# Mutating a minibinder against a cyclic nucleotide-binding domain-containing protein

The surface that the binder covered on its target, a cyclic nucleotide-binding domain-containing protein, consisted of two strands joined by a short loop, with a helix alongside. It offered greasy side chains, exposed backbone groups and some polar and charged residues. The binder was a helical minibinder of 84 residues.

Target sequence: MFKEYKTNDLITIKLSNGEELLCKFLSTNEGYVEVEKGLVLMQGPQGIALGTFFSTANPEKAIKIASNNITAIAEINPKLKDQYNNVFSKIKTTAKPNIIV

Starting binder: QHWRDYDVRRVIRLIRRFAREEGLPVKEENLSERAVRGMIRFVFDLYRRQGAPPPSSEELGRYIARGLNNPLFEIMYERYAAAQ

Structure prediction before any mutation:
């Protein structure tokens, strides 16, 4: 089911709870799929947006998604590629880890 | 409240107002009464599926103004409209 994807492909996953996850594919393993940089489709007070999928997870690490919780996997809609990448672009990064005086 | 009860022309004026306030571009070809009525129905159904109270005309105007500049909204609306 998942062998068609390569590491770093931008994909979307329909989860068993109905959430739609956008992420980078890393690998397929027994019982789970590894992904990173997951964003989930959200309806908020300001409209339809992308939010953090797993806010309490380490953002520097991959996330394992149990295969039995995956309803469908597909390539990301091409019209969403720029919006997805802009979440992680330099324009979003305002912090500089400055030190000191 | 039913999606047919909204004043489409008022919602169009609100879309223009909120887009201006937020510095968002507006293409007038997207603001025909037929197009906006379709988007009102779409947003109304989104609120209903989420269990939220029906949106006000102001909420519709803001939602659609932002949506016309948001690829997520455009994709979801295109699929919704095609399923009619």
């Amino acid at each position: 089911m998942f062998k068609e994807y390569k590491t770093n492909d931008l994909i979307t996953i329909k989860l068993s709870n109905g959430e739609e996850l956008l992420c980078k594919f890393l690998s397929t393993n027994e019982g789970y799929v590894e992904v990173e940089k997951g964003l989930v489709l959200m309806q908020g007070p300001q409209g339809i947006a992308l939010g953090t999928f797993f806010s309490t997870a380490n953002p520097e690490k991959a996330i394992k998604i149990a295969s039995n919780n995956i309803t469908a996997i597909a390539e990301i809609n091409p019209k969403l590629k720029d919006q997805y990448n802009n979440v992680f672009s330099k324009i979003k990064t305002t912090a500089k880890p400055n030190i000191i005086v | 409240q039913h999606w047919r009860d909204y004043d489409v022309r008022r919602v169009i004026r609100l879309i223009r107002r909120f887009a201006r306030e937020e510095g968002l571009p507006v293409k007038e070809e997207n603001l025909s009464e037929r197009a906006v009525r379709g988007m009102i129905r779409f947003v109304f159904d989104l609120y209903r599926r989420q269990g939220a109270p029906p949106p006000s005309s102001e909420e519709l105007g803001r939602y659609i103004a932002r949506g016309l500049n948001n690829p997520l909204f455009e994709i979801m609306y295109e699929r919704y409209a095609a399923a009619q």

Every structure and outcome described here came from computational prediction, and none was measured in a laboratory.

At the start, the binder's fourth helix laid Leu72, Phe73, Ile75 and Met76 against the target, mainly around Leu41, Ile48 and Leu80. The binder's Tyr63, Arg66 and Asn70 supplied hydrogen bonds, and its Glu78 formed a salt bridge with the target's Lys79. Each mutant was made from the best design so far and compared with it.

## Leucine 72 to isoleucine

The binder's Leu72, near the start of the fourth helix, packed against the target's Leu41, Ile48, Ala49, Leu50, Leu80 and Gln83. When it became isoleucine, predicted affinity fell, and the starting design was kept.

The mutant could not be placed on the target with confidence. Isoleucine is as large and greasy as leucine but branches right beside the backbone, where the extra bulk may have been hard to accommodate.

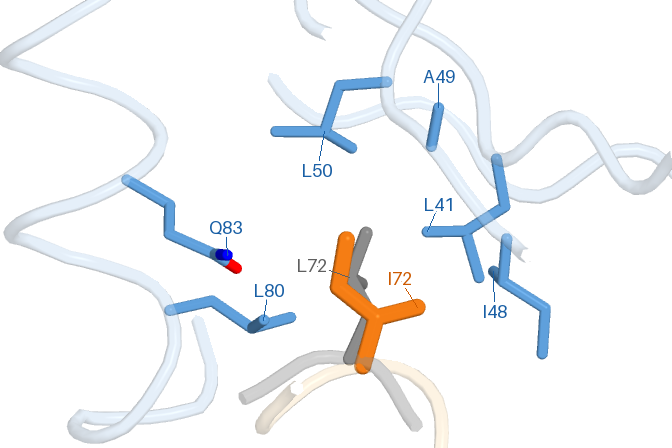
Leucine 72 to isoleucine beside the target's Leu41, Ile48, Leu50, Leu80 and Gln83, with the old side chain gray, the new one orange and target residues blue. Throughout, dashed lines are the polar contacts of just the one model drawn; the description keeps to bonds found in a majority of the models.

## Methionine 76 to tryptophan

One helical turn along, the binder's Met76 rested on the target's Leu41 and Ile48. Replacing it with tryptophan was expected to hurt binding, so methionine stayed.

No reliable binding arrangement emerged. Methionine can bend to fit its surroundings, whereas tryptophan's rigid double ring probably needed more room than this spot offered.

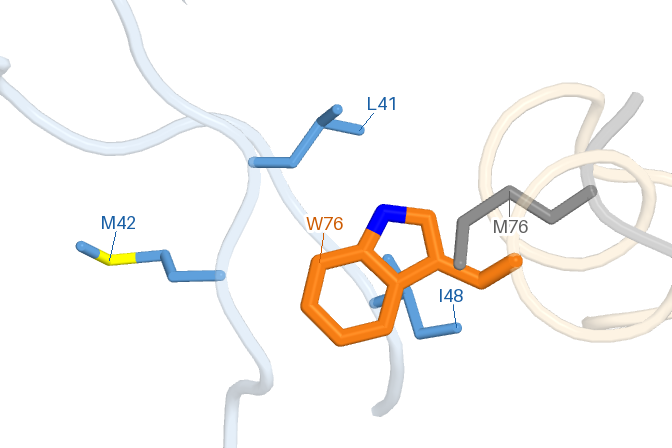
Methionine 76 to tryptophan, with the target's Leu41, Met42 and Ile48.

## Leucine 72 to valine

This mutant shortened the binder's Leu72, which lay between the target's strand residues Leu41 and Ile48 and helix residues Leu80 and Gln83. Predicted affinity fell, and valine was discarded.

The binder's position was again uncertain. Valine shares isoleucine's early branch, which suggested that shape close to the backbone mattered here.

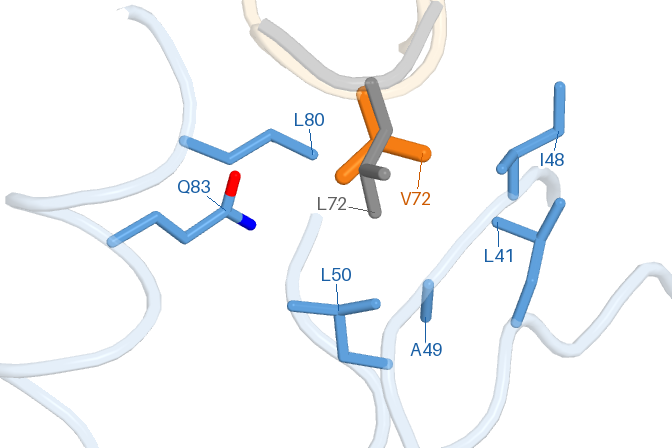
Leucine 72 to valine among the target's Leu41, Ile48, Ala49, Leu50, Leu80 and Gln83.

## Valine 8 to proline and leucine 46 to isoleucine

Val8, in the binder's first helix, had no consistent contact with the target, and Leu46, in the second, only grazed the target's Gln43 and Ile48. With proline and isoleucine in their places, predicted affinity rose sharply. This became the best design so far.

Pro8 stayed clear of the target, while Ile46 packed against its Gly44 and Ile48. The binder's Phe42 also gained contact with the target's Ile48, and its Gln50 with the target's Pro45. The second helix seemed to sit more snugly against the strands and loop, although neither mutation was tested alone, so neither could take the credit.

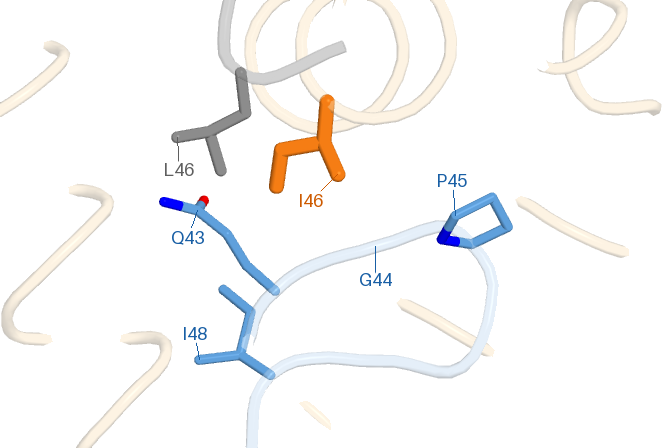
Leucine 46 to isoleucine, with the target's Gln43, Gly44, Pro45 and Ile48.

## Methionine 76 to leucine

The binder's Met76, still lying on the target's Leu41 and Ile48, was changed to leucine. The mutation was expected to help binding and was carried forward.

Leu76 kept those contacts and also reached the target's Gln43, although the binder's Gln50 slipped off the target's Gly44. Leucine is compact and less flexible than methionine, so it may have covered this greasy patch while giving up less freedom of movement.

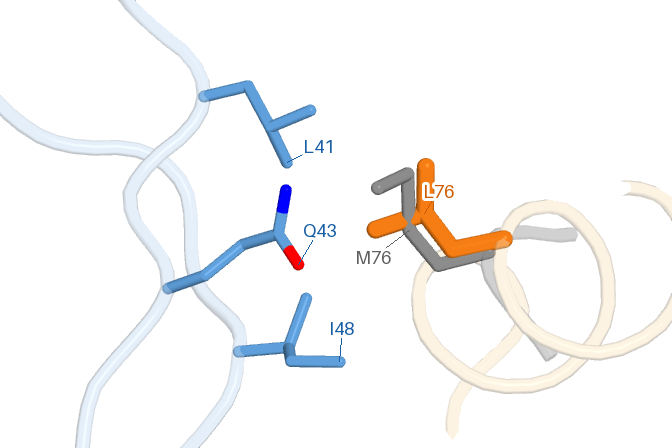
Methionine 76 to leucine against the target's Leu41, Gln43 and Ile48.

## Phenylalanine 73 to glutamine and leucine 76 to aspartate

The binder's Phe73 packed on the target's Ile48, and Leu76 on Leu41, Gln43 and Ile48. Changing them to glutamine and aspartate made predicted affinity fall steeply, and the pair was dropped.

The prediction gave no dependable complex. Both mutations put polar groups against a hydrocarbon surface, which probably could not repay the cost of stripping away their water. Their separate contributions remained unknown.

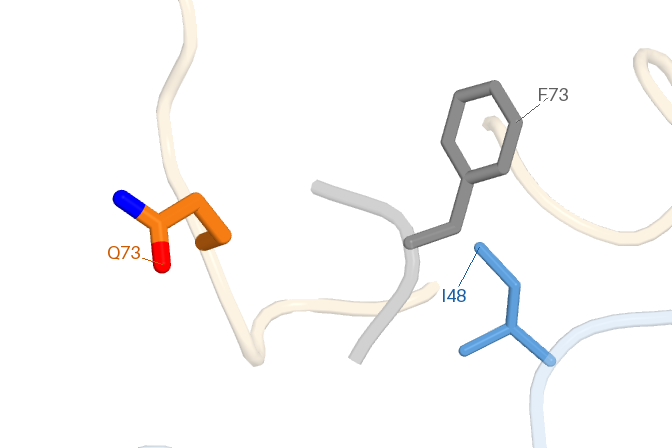
Phenylalanine 73 to glutamine near the target's Ile48, with the mutant overlaid on the earlier design's pose.

## Leucine 72 to lysine

Lysine next replaced the binder's Leu72, which still contacted the target's Leu41, Ile48, Ala49, Leu50, Leu80 and Gln83. This was expected to hurt binding badly, and the best design so far was unchanged.

The mutant found no convincing position. A long, positively charged side chain was likely a poor match for a mostly nonpolar site with no acidic partner among those residues.

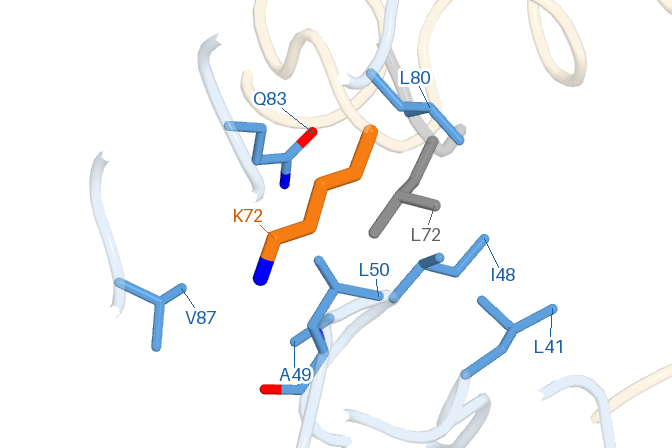
Leucine 72 to lysine, overlaid on the earlier design's pose, with target residues including Leu41, Ile48, Leu80, Gln83 and Val87.

## Leucine 72 to glycine

Glycine removed the binder's Leu72 side chain altogether, along with its packing between the target's strands and helix. Predicted affinity rose, and the mutant became the best design so far.

The backbone of Gly72 formed a hydrogen bond with the target's Gln83. Elsewhere, the binder's Gln50 regained the target's Gly44, and its Arg79 formed a salt bridge with the target's Glu20. Losing the side chain may have let the helix settle differently, a reminder that a residue with many contacts can still be replaceable.

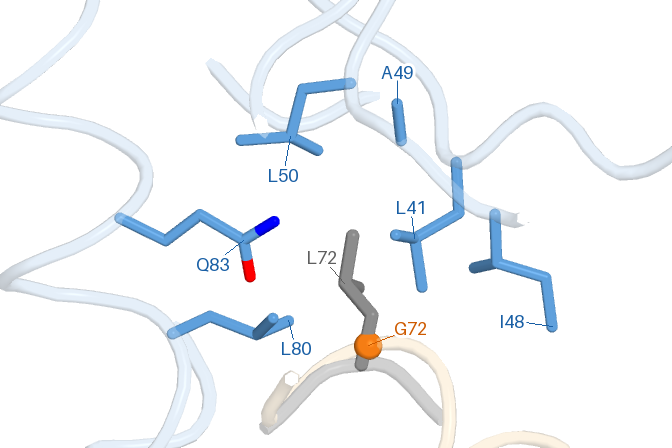
Leucine 72 to glycine, with the target's Leu41, Ile48, Ala49, Leu50, Leu80 and Gln83.

## Glutamate 78 to aspartate

By now Glu78, in the binder's fourth helix, only brushed the target's Lys79. Shortening it to aspartate left predicted affinity about the same, and glutamate was retained.

Asp78 made no lasting target contact, and the hydrogen bond from the binder's Gly72 to the target's Gln83 disappeared. Neither interaction seemed essential, at least with the negative charge preserved.

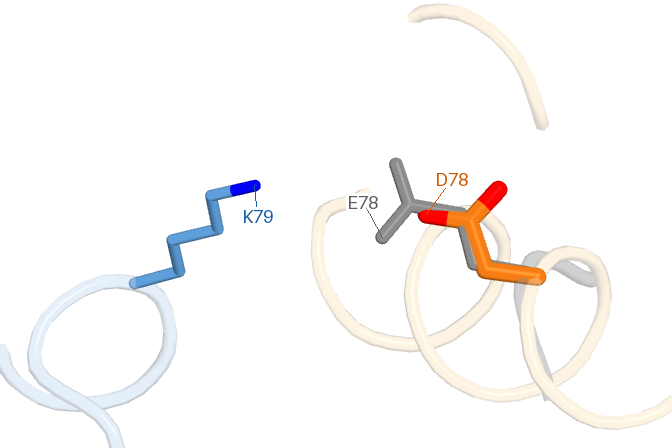
Glutamate 78 to aspartate near the target's Lys79.

## Glutamine 50 to serine

Gln50, in the binder's second helix, hydrogen-bonded to the backbone of the target's Gln43 and lay against Gly44 and Pro45. Serine was expected to make little difference to binding and was not adopted.

Ser50 kept only the contact with the target's Pro45. The lost hydrogen bond may have been worth little because water could take its place.

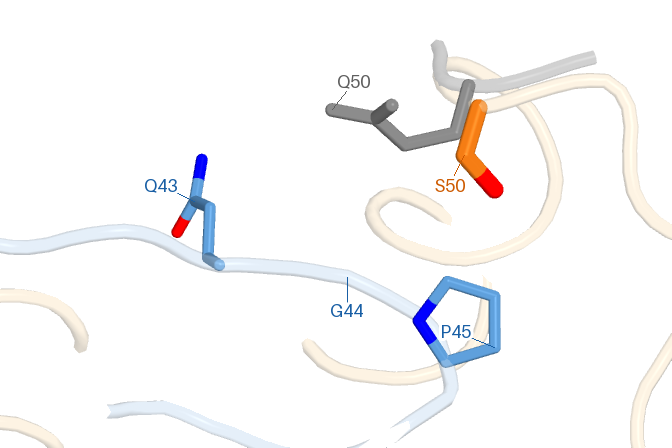
Glutamine 50 to serine beside the target's Gln43, Gly44 and Pro45.

## Phenylalanine 42 to leucine

Phe42, also in the binder's second helix, packed against the target's Ile48. With leucine there, predicted affinity fell a long way, so phenylalanine stayed.

Leu42 had no consistent target contact. The binder's Asn70 and Gly72 lost their hydrogen bonds to the target's Gln83, and its Gln50 left the target's Gly44. A restored salt bridge between the binder's Glu78 and the target's Lys79 did not compensate. The ring's reach apparently helped to seat the wider interface.

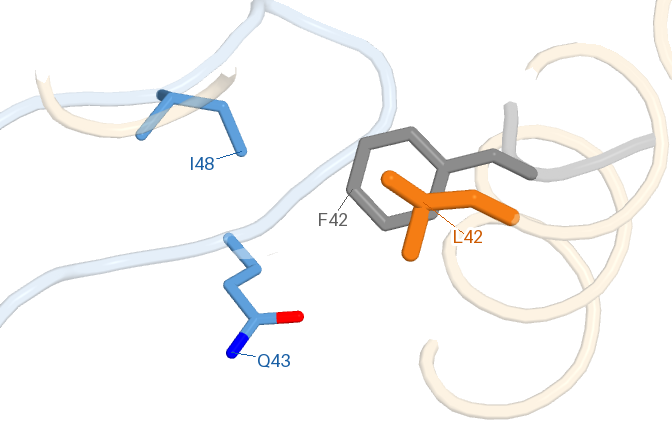
Phenylalanine 42 to leucine, with the target's Gln43 and Ile48.

## Arginine 49 to glutamine and tyrosine 63 to aspartate

Arg49, in the binder's second helix, made only glancing contact with the target's Gln43. Tyr63, in the third, hydrogen-bonded to the backbone of the target's Gly44 and packed on Pro45, Gly47 and Ile48. Substituting glutamine and aspartate was expected to hurt binding severely, and both were left behind.

The binder shifted. Gln49 hydrogen-bonded to the backbone of the target's Gly18 and touched Glu19, while Asp63 scarcely reached Gly47 and Ile48. The binder's Phe42 moved from the target's Ile48 to Leu41, and its Ile46 from Gln43 and Gly44 to Leu41 and Met42. Losing the tyrosine ring plausibly released the target's loop, though the glutamine may also have contributed.

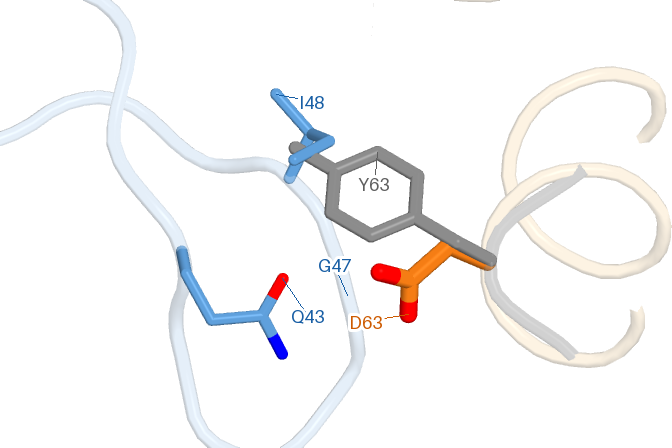
Tyrosine 63 to aspartate near the target's Gln43, Gly47 and Ile48, with the old binder overlaid on the new pose.

## Glutamate 78 to proline

The binder's Glu78, in light contact with the target's Lys79, was changed to proline. Predicted affinity fell markedly, and the mutation was rejected.

No trustworthy complex was predicted. Proline lacks the backbone hydrogen that a helix needs for its internal bonding, so it probably distorted the fourth helix as well as removing a negative charge.

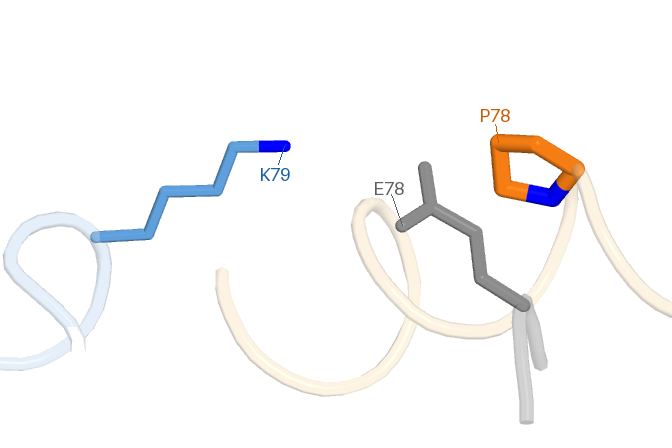
Glutamate 78 to proline near the target's Lys79, with the mutant overlaid on the earlier design's pose.

## Glycine 72 to asparagine and phenylalanine 73 to tyrosine

The binder's Gly72 hydrogen-bonded through its backbone to the target's Gln83, and Phe73 lay on the target's Ile48. Together, asparagine and tyrosine were expected to hurt binding greatly, so neither was kept.

The binder's placement became uncertain. Asparagine added a polar side chain in largely greasy surroundings, and tyrosine added a hydroxyl that may have lacked a partner. Either or both could have been responsible.

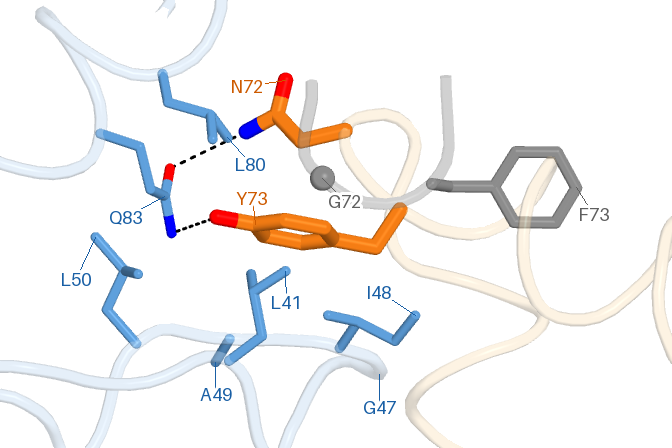
Glycine 72 to asparagine and phenylalanine 73 to tyrosine, with target residues including Leu41, Ile48, Leu50, Leu80 and Gln83.

## Leucine 76 to tryptophan

Tryptophan took the place of the binder's Leu76, which packed on the target's Leu41 and Ile48. Predicted affinity fell heavily, and leucine remained.

As with the earlier tryptophan here, there was no well-defined binding arrangement. The repeat on a different background supported the idea that the ring was too bulky.

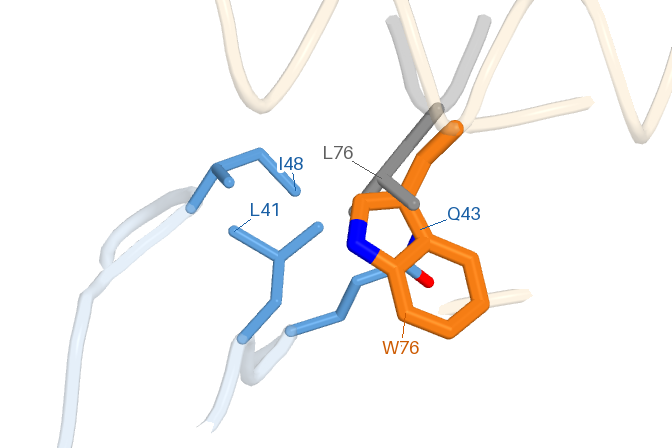
Leucine 76 to tryptophan, with the target's Leu41, Gln43 and Ile48.

## Glutamate 78 to lysine

This mutant reversed the charge of the binder's Glu78, which just reached the target's Lys79. The change was expected to hurt binding substantially and was not carried forward.

The mutant could not be positioned reliably. Repulsion from the target's Lys79 was a plausible cause and fitted the tolerance of aspartate, although so faint a contact did not fully explain so large an effect.

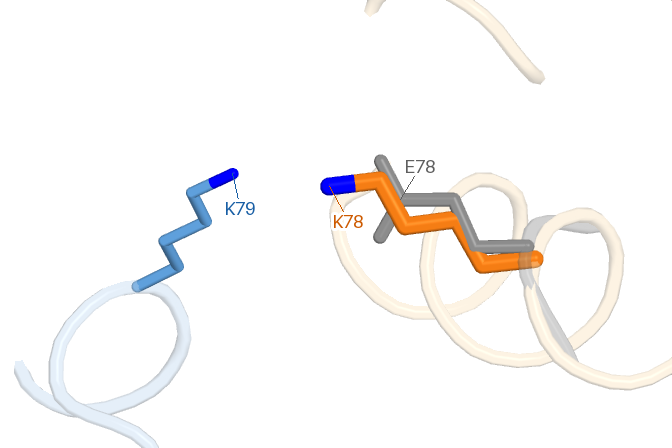
Glutamate 78 to lysine near the target's Lys79.

## Leucine 76 to phenylalanine and glutamate 78 to arginine

The binder's Leu76 sat on the target's Leu41 and Ile48, and its Glu78 skimmed the target's Lys79. With phenylalanine and arginine substituted, predicted affinity fell sharply, and the best design so far stood.

Phe76 spread over the target's Leu41, Met42, Gln43 and Ile48, while Arg78 made no persistent contact. The binder's Phe42, Gln50 and Asn70 lost their respective contacts with the target's Ile48, Gly44 and Gln83. The larger ring may have displaced the binder, and the positive charge may have been unfavorable, but this mutant could not separate the two.

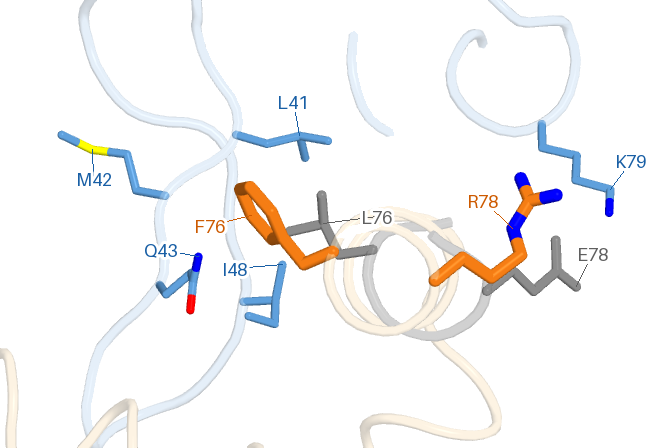
Leucine 76 to phenylalanine and glutamate 78 to arginine, with the target's Leu41, Met42, Gln43, Ile48 and Lys79.

## The final design

The best design overall combined valine 8 to proline, leucine 46 to isoleucine, methionine 76 to leucine and leucine 72 to glycine. Its interface was modelled with confidence, and its predicted affinity was far above that of the start.

Final binder: QHWRDYDPRRVIRLIRRFAREEGLPVKEENLSERAVRGMIRFVFDIYRRQGAPPPSSEELGRYIARGLNNPGFEILYERYAAAQ

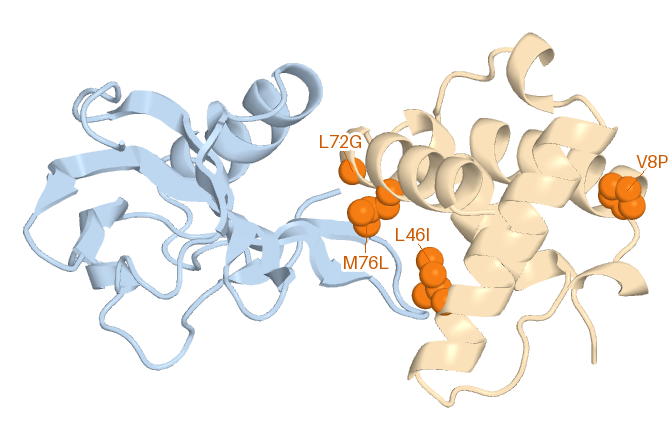
The whole final complex, with the target pale blue, the binder pale orange and side chains that differ from the start shown as orange spheres.

## What this target wants from a binder

The predictions favored nonpolar cover for the target's Ile48 and Leu41, supplied by the binder's Phe42, Phe73 and Leu76. Position 42 did much better with an aromatic ring than with leucine, and position 76 did best with a medium-sized aliphatic side chain. At position 72, glycine was preferred to every side chain tried.

The binder's Ile46, Tyr47, Gln50 and Tyr63 held the target around its Gly44 and Pro45 loop through packing and backbone hydrogen bonds, with serine tolerated at position 50. The binder's Asn70 hydrogen-bonded to the target's Gln83 and Ile48 backbone, and its Ile75 covered the target's Asn77 and Leu80. Salt bridges joined the binder's Glu74 to the target's Lys79 and its Arg79 to the target's Glu20. Several of these positions were never varied, so their importance rested on the modelled contacts alone.

The predictions disfavored isoleucine, valine or lysine at binder position 72, tryptophan at 76, and proline or lysine at 78, where an acidic residue did best. Evidence from double mutants also argued, less firmly, against polar replacements at 63, 73 and 76.